# Minibinder design against a Campylobacter Arm DNA-binding domain-containing protein

Target sequence: MLTQKDIDNLEIKDKRYMISVGEPKELYVRVNPTGKKVFYLRTSKFKNFITIGECQKGVLNVTNAREKAKDLLNQCMMENLSAKMIRL

Starting binder sequence: SLKDLIAEIRSLIMINIRFIESTIRKQGASSPDAKEAINDKRSKIRYAKRPLKRVQALYAAEQQ

Here is the predicted structure of the unmutated complex.
């Protein structure tokens, strides 16, 4: 699991890259060559990554991103339950 | 399996209970934001109760 200090210290590379944040395991951060960092939710249940938001001091930190990721996963699981119940 | 679905629904209920408990611990229960979040999670718990009861009945029928 990455702390906010860990995220702030991530290497800025010539090409964007994505790394696991952890907690939840579906939470990722993408580091752009500009130095901008964006949190994403990745799960096998979605075709594409879901954008949570840009890491910005006073707006969105790793603690807030974890909470948003857990809430999105909760909503996803509720929707999947509804779909499963229809197929019964 | 129906047994797996029962476990899944119980896990969803527990997750929403944990959200409520965390919200109360961090913010208390009286702020407008806390009340809205608690109500949202309570409605999800309430929603899951009927599916749980239904799947449990189906599972019990399979055991007979």
């Amino acid at each position: 699991m990455l702390t906010q200090k860990d995220i702030d210290n991530l290497e800025i590379k010539d090409k964007r890259y994505m790394i696991s944040v952890g907690e939840p395991k579906e939470l990722y951060v993408r580091v752009n060559p500009t130095g901008k960092k964006v949190f994403y939710l990745r799960t096998s249940k979605f075709k594409n990554f879901i954008t949570i938001g840009e890491c910005q001091k006073g707006v969105l930190n790793v603690t807030n991103a974890r909470e948003k990721a857990k809430d999105l996963l909760n909503q996803c699981m509720m929707e999947n339950l509804s779909a499963k119940m229809i197929r019964l | 399996s129906l047994k797996d679905l029962i476990a899944e629904i119980r896990s969803l209920i527990m997750i929403n209970i944990r959200f409520i408990e965390s919200t109360i611990r961090k913010q208390g229960a009286s702020s407008p934001d806390a009340k809205e979040a608690i109500n949202d999670k309570r409605s999800k718990i309430r929603y899951a109760k009927r599916p749980l009861k239904r799947v449990q009945a189906l599972y019990a029928a399979e055991q007979q």

Every structure and binding outcome here comes from computation, and none has been measured.

## Isoleucine in place of Asn16, tyrosine in place of Val55

The predicted binding outcome, against the starting sequence, is a large loss. In the parent, Asn16 on the first helix hydrogen-bonds to target Asn74, and Val55 on the second rests against target Met85. The variant has no reliable placement. Isoleucine cannot make that bond, and tyrosine may crowd Met85.

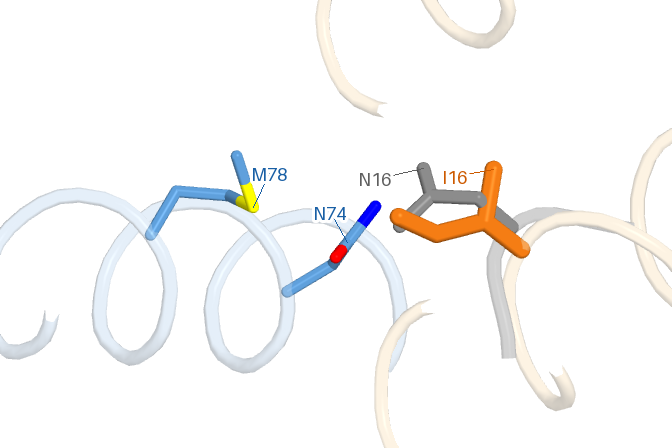
Isoleucine in place of Asn16, overlaid on the parent pose near target Asn74 and Met78, with the old side chain gray, the new orange and the target blue. Dashes in these pictures mark polar contacts in a single prediction; the discussion ignores those that don't recur across predictions.

## Leucine in place of Phe19, arginine in place of Lys44

Modelled binding is diminished by this pair. Leu19 keeps the ring's contacts with target Lys70 and Asn74 but not Asp71. Arg44 trades a hydrogen bond to target Gln75 for packing against Asn74. Binder Lys41 also loses its salt bridge to Asp71, and new contacts elsewhere apparently do not compensate.

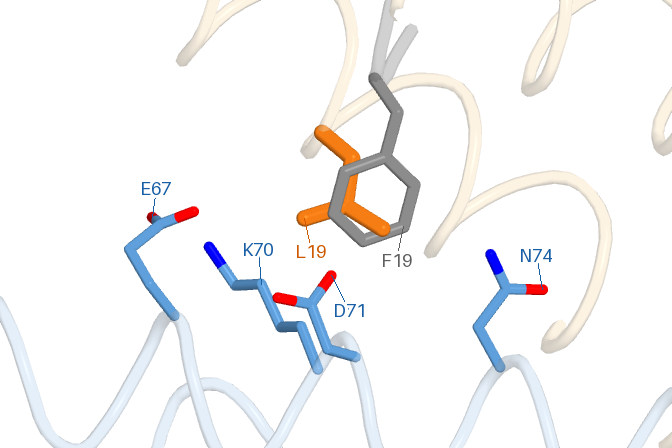
Leucine in place of Phe19, with target Glu67, Lys70, Asp71 and Asn74.

## Leucine in place of Glu8, methionine in place of Leu12

One would expect this variant to bind far more weakly than the parent sequence, and its position is uncertain. Leucine cannot reproduce Glu8's salt bridge to target Lys84. Flexible methionine may also fit less snugly than Leu12 against the target's hydrophobic Met77, Met78 and Leu81.

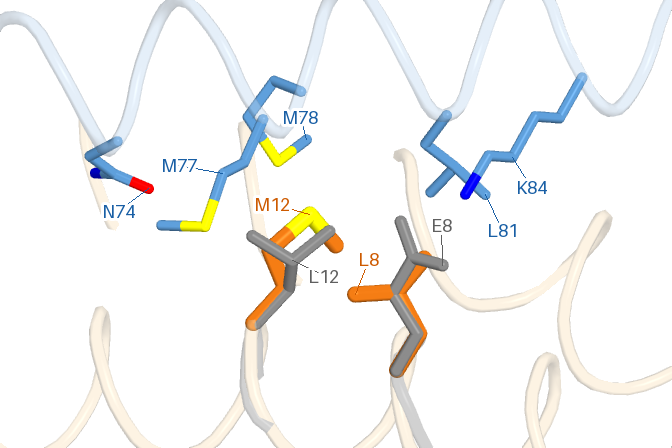
Leucine in place of Glu8 and methionine in place of Leu12, overlaid on the parent pose near target Met77, Met78, Leu81 and Lys84.

## Phenylalanine in place of Leu5, methionine in place of Pro51

The predicted change in binding is a large decrease, with no dependable pose. In the parent, Leu5 only grazes target Leu81, Lys84, Met85 and Leu88, while Pro51 lies against Met85. Both replacements are larger and may crowd this patch, and removing proline could reshape the second helix.

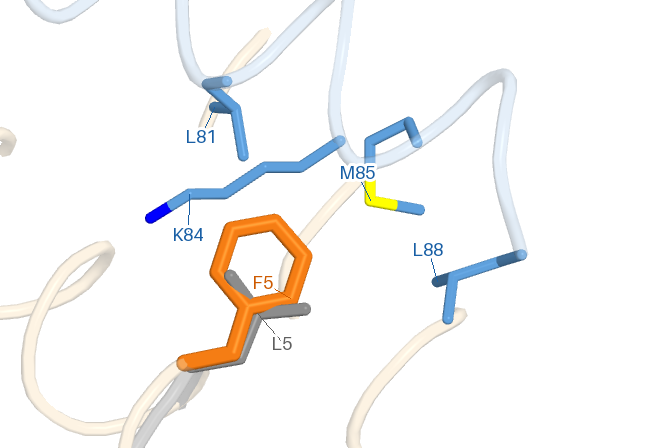
Phenylalanine in place of Leu5, overlaid on the parent pose near target Leu81, Lys84, Met85 and Leu88.

## Serine in place of Tyr47, histidine in place of Val55

These mutations leave a much weaker predicted binder that cannot be placed with confidence. Tyr47 covers target Met78 and hydrogen-bonds to target Ser82, and serine is probably too short for either. Histidine puts a polar ring where valine meets target Met85.

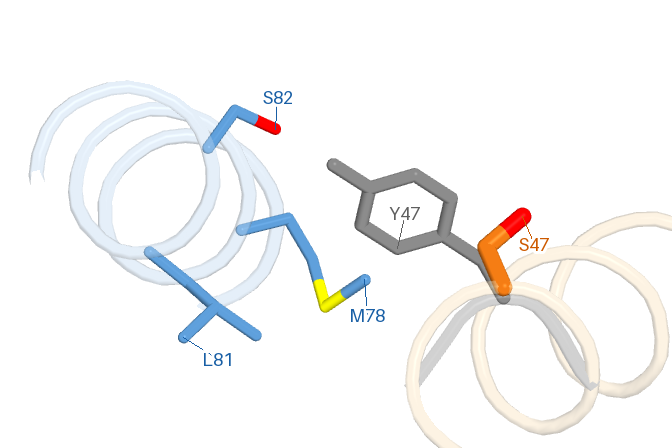
Serine in place of Tyr47, overlaid on the parent pose near target Met78, Leu81 and Ser82.

## Serine in place of Ala37, leucine in place of Ala48

The predicted outcome, relative to the parent sequence, is a gain. Neither alanine holds a steady target contact, nor does Ser37. Leu48, however, reaches from the second helix to target Met78. Added hydrophobic burial is the likely explanation, though neither mutation is tested alone. This variant becomes the parent sequence.

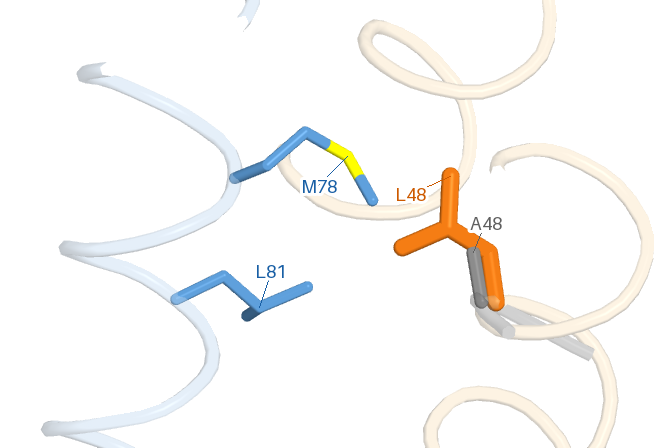
Leucine in place of Ala48, with target Met78 and Leu81.

## Arginine in place of Ser11, leucine in place of Phe19

Modelled binding is enhanced by this pair. Ser11 has no lasting contact, whereas Arg11 forms a salt bridge with Glu26 in a target loop, despite the like charge of nearby target Lys25. Leu19 retains the ring's contacts with target Lys70, Asp71 and Asn74.

Binder Leu12 and Ile15 now meet Asn74, and Ile15 also meets target Leu73, while the hydrogen bonds from binder Lys44 and Tyr47 disappear. Since Leu19 also appears in an earlier loss, Arg11 is the more plausible contributor, but it is not isolated. Both mutations join the parent sequence.

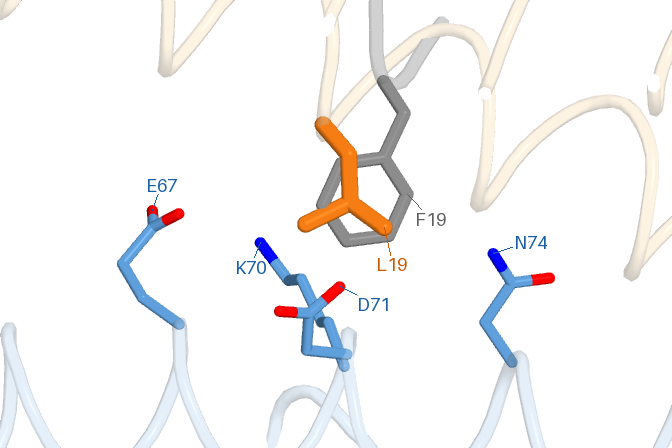
Leucine in place of Phe19, with target Glu67, Lys70, Asp71 and Asn74.

## Tyrosine in place of Leu12, glutamate in place of Lys26

One would expect far weaker binding than with the updated parent, and no trustworthy pose emerges. Leu12 nestles among target Asn74, Met77, Met78 and Leu81, where tyrosine may not fit. Binder Lys26 lies against target Glu67, so glutamate there could be repelled.

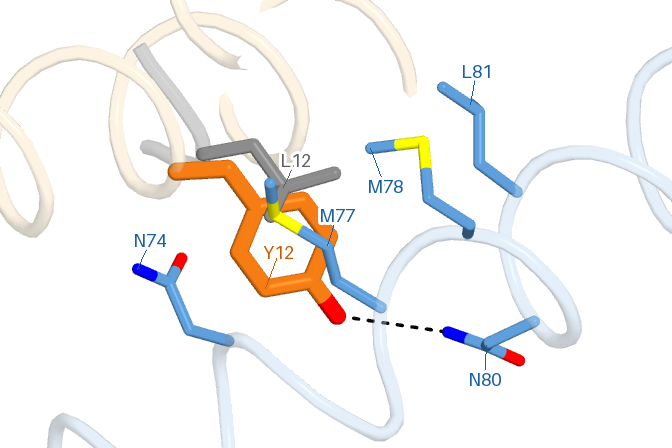
Tyrosine in place of Leu12, with target Asn74, Met77, Met78, Asn80 and Leu81.

## Threonine in place of Ile15, alanine in place of Pro51

The computed change in binding is a decrease. Ile15 sits against target Leu73 and Asn74, but smaller, polar threonine only brushes Asn74. Binder Arg11 also loses its salt bridge. Ala51 keeps proline's contact with target Met85, which suggests the trouble lies on the first helix.

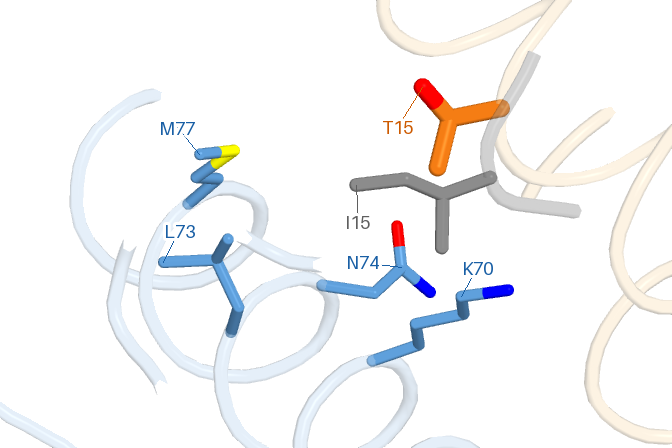
Threonine in place of Ile15, with target Lys70, Leu73, Asn74 and Met77.

## Threonine in place of Ile9, phenylalanine in place of Leu58

This pair leaves a much weaker predicted binder. Ile9's packing against target Leu81 dwindles to a glancing contact, and Phe58 does not maintain leucine's contact with target Leu88. Binder Arg54 also stops packing against target Met85. New contacts from binder Leu5 and Glu8 seem a poor exchange.

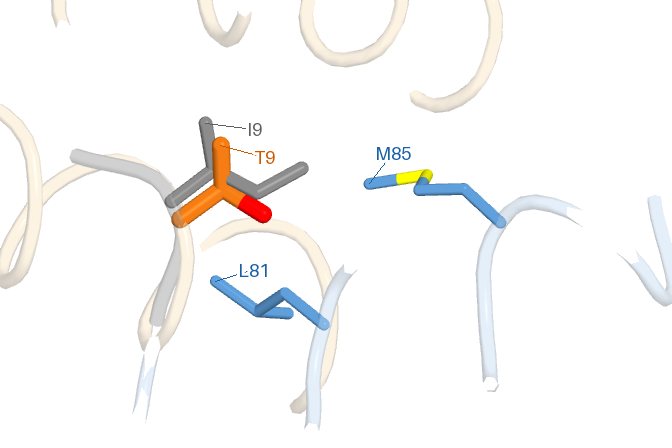
Threonine in place of Ile9, with target Leu81 and Met85.

## Serine in place of Arg11, glutamine in place of Asn16

Against the parent sequence, the predicted outcome is a loss. Gln16 preserves the hydrogen bond to target Asn74, but Ser11 gives up the salt bridge to target Glu26. Binder Leu12 slips off target Asn74 and Met78. Either the missing bridge or the longer amide could unsettle the helix.

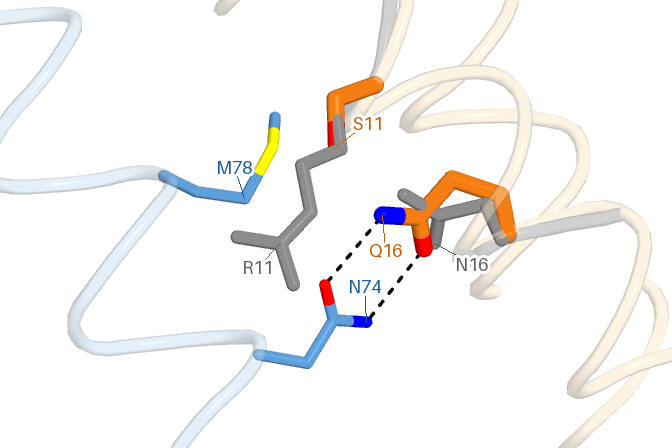
Serine in place of Arg11 and glutamine in place of Asn16, with the old binder overlaid on the new pose near target Asn74 and Met78.

## Valine in place of Ile15, serine in place of Asn16

Modelled binding is greatly diminished, and the pose becomes unreliable. Both mutations shorten side chains that meet target Asn74, Ile15 through packing and Asn16 through a hydrogen bond. Valine may also fall short of target Leu73, so hydrophobicity without reach may be insufficient.

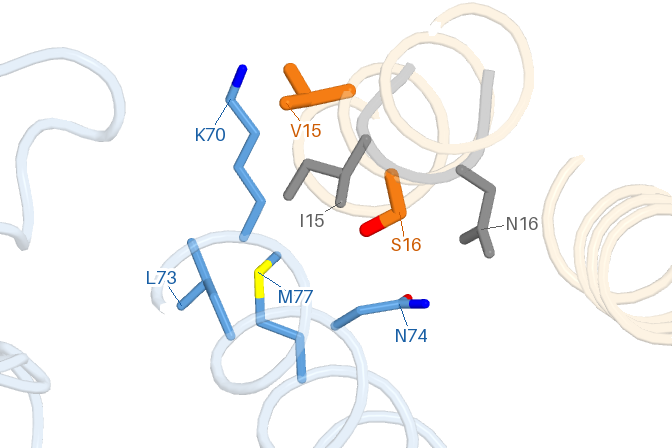
Valine in place of Ile15 and serine in place of Asn16, overlaid on the parent pose near target Lys70, Leu73, Asn74 and Met77.

## Methionine in place of Leu12, phenylalanine in place of Leu58

One would expect this variant to bind much more weakly, and its placement is unresolved. It alters both the central contact with target Met77, Met78 and Leu81 and the outlying one with target Leu88. Leucine's shape may matter at either site, as each replacement also features in another large loss.

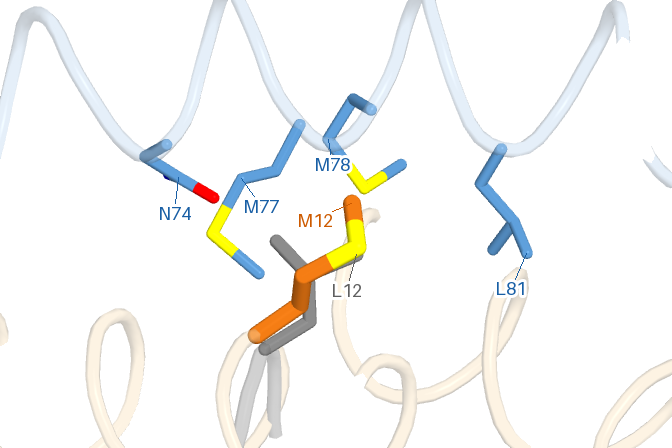
Methionine in place of Leu12, overlaid on the parent pose near target Asn74, Met77, Met78 and Leu81.

## Serine in place of Arg11, phenylalanine in place of Tyr47

The predicted change in binding is a decrease. Phe47 covers target Met78 as tyrosine does, while Ser11 again forfeits the bridge to target Glu26. Binder Ile15 shifts from target Leu73 and Asn74 to Met77. The recurring pattern suggests that Arg11 helps position the first helix.

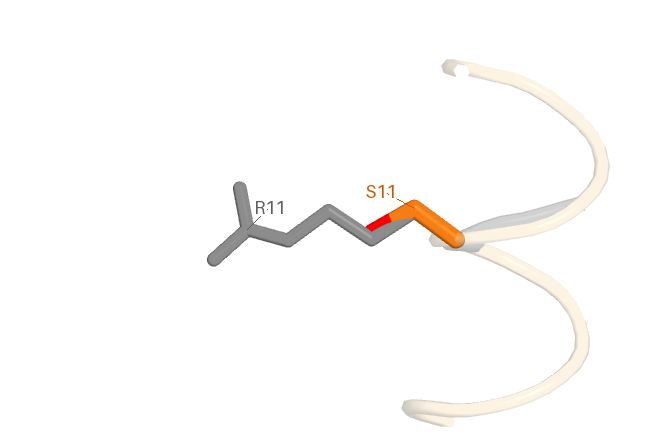
Serine in place of Arg11, with the old binder overlaid on the new pose and no target residue close enough to draw.

## Asparagine in place of Ile15, glutamate in place of Lys41

These mutations leave a far weaker predicted binder with no settled pose. Asparagine offers a polar amide where Ile15 meets target Leu73. Lys41 only skims target Asp71 and Asn74, but glutamate could introduce repulsion with Asp71.

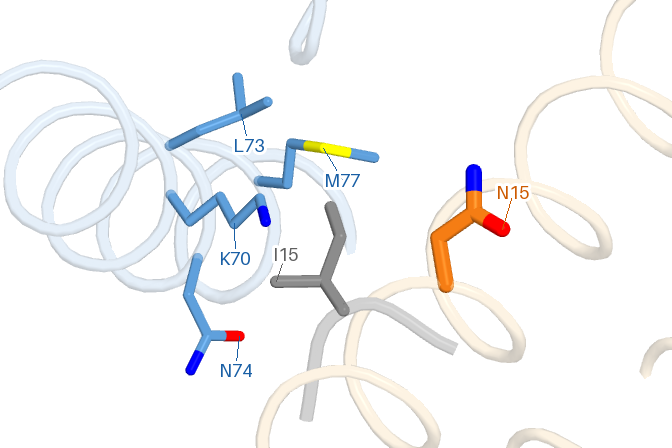
Asparagine in place of Ile15, overlaid on the parent pose near target Lys70, Leu73, Asn74 and Met77.

## Methionine in place of Leu19, glutamine in place of Lys26

Compared with the parent sequence, the computed outcome is a loss. Met19 keeps leucine's contacts with target Lys70, Asp71 and Asn74. Gln26 largely withdraws from target Glu67, perhaps for want of a positive charge. Binder Arg54 also loses its hydrogen bond to the backbone of target Leu88, a distant effect the local contacts do not explain.

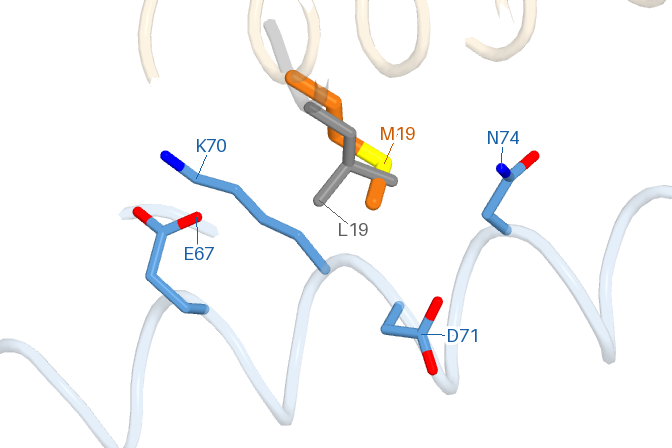
Methionine in place of Leu19, with target Glu67, Lys70, Asp71 and Asn74.

## Isoleucine in place of Leu5, lysine in place of Leu48

Modelled binding is sharply diminished, with no credible placement. Leu5 makes only marginal contacts, whereas Leu48 presses against target Met78. A charge on that hydrophobic surface is the likelier cause, although isoleucine's branching could also disturb the first helix.

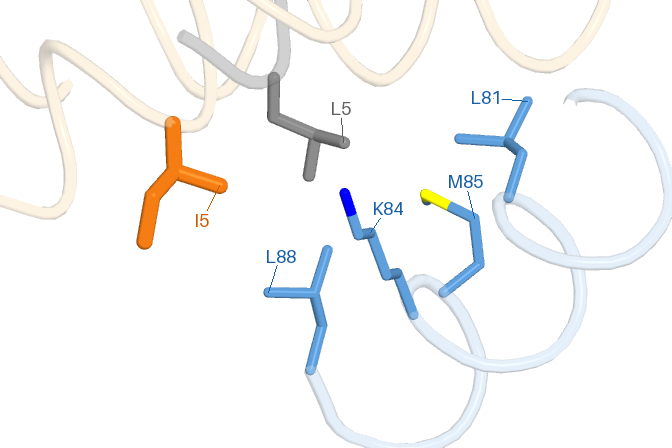
Isoleucine in place of Leu5, overlaid on the parent pose near target Leu81, Lys84, Met85 and Leu88.

## Glutamate in place of Arg11, alanine in place of Val55

One would expect much weaker binding than with the parent sequence. Glu11 loses the bridge to target Glu26 and finds no steady partner, not even target Lys25. Ala55 no longer holds target Met85, and binder Ile15 again leaves target Leu73 and Asn74. Charge reversal and lost packing may both contribute.

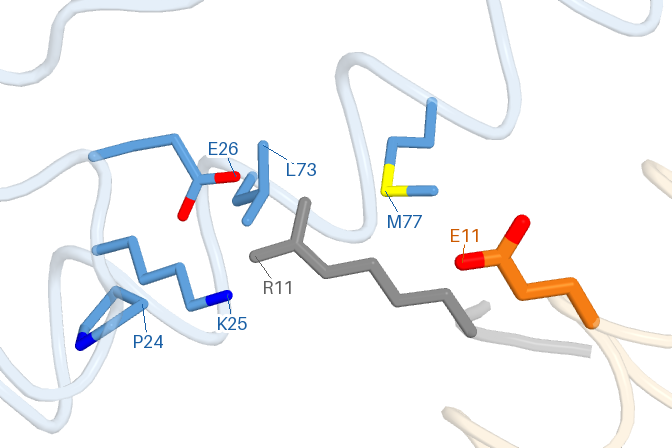
Glutamate in place of Arg11, with target Pro24, Lys25, Glu26, Leu73 and Met77.

## The final design and what the predictions favor

The best design has arginine in place of Ser11, leucine in place of Phe19, serine in place of Ala37 and leucine in place of Ala48. It is predicted to bind far better than the starting sequence, with a confidently modelled interface.

Final binder sequence: SLKDLIAEIRRLIMINIRLIESTIRKQGASSPDAKESINDKRSKIRYLKRPLKRVQALYAAEQQ

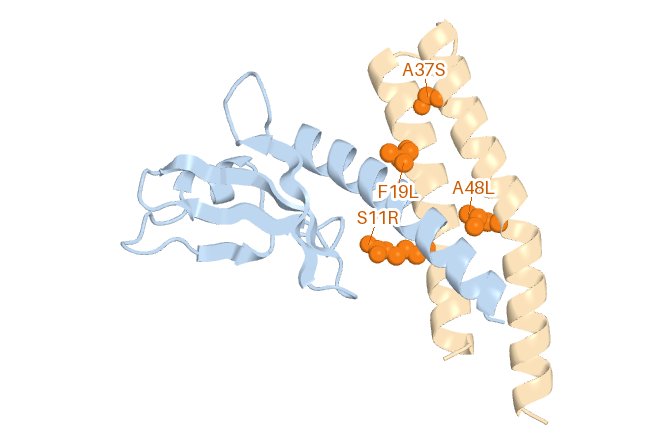
The final complex, with the target pale blue, the binder pale orange and side chains that differ from the start as orange spheres.

The predictions favor close hydrophobic coverage of the target's helical face. On the binder's first helix, Ile9 meets target Leu81, Leu12 meets Met77, Met78 and Leu81, and Ile15 meets Leu73. On the second, Leu48 and an aromatic ring at 47 cover target Met78, while Pro51, Val55 and Leu58 cover Met85 and Leu88.

Around this core, the models favor matched polar partners: binder Arg11 with target Glu26, Glu8 with target Lys84, Asn16 with target Asn74, and Arg54 with the backbone of target Leu88. Binder Ser22 and Lys26 face target Glu67, and position 19 accommodates a medium-sized hydrophobic side chain.

The predictions disfavor shorter or polar residues at binder positions 9 and 15, methionine or tyrosine at 12, lysine at 48, rings or alanine at 55, phenylalanine at 58, and glutamate at 11, 26 or 41. Because every variant carries paired mutations, each of these preferences remains an inference.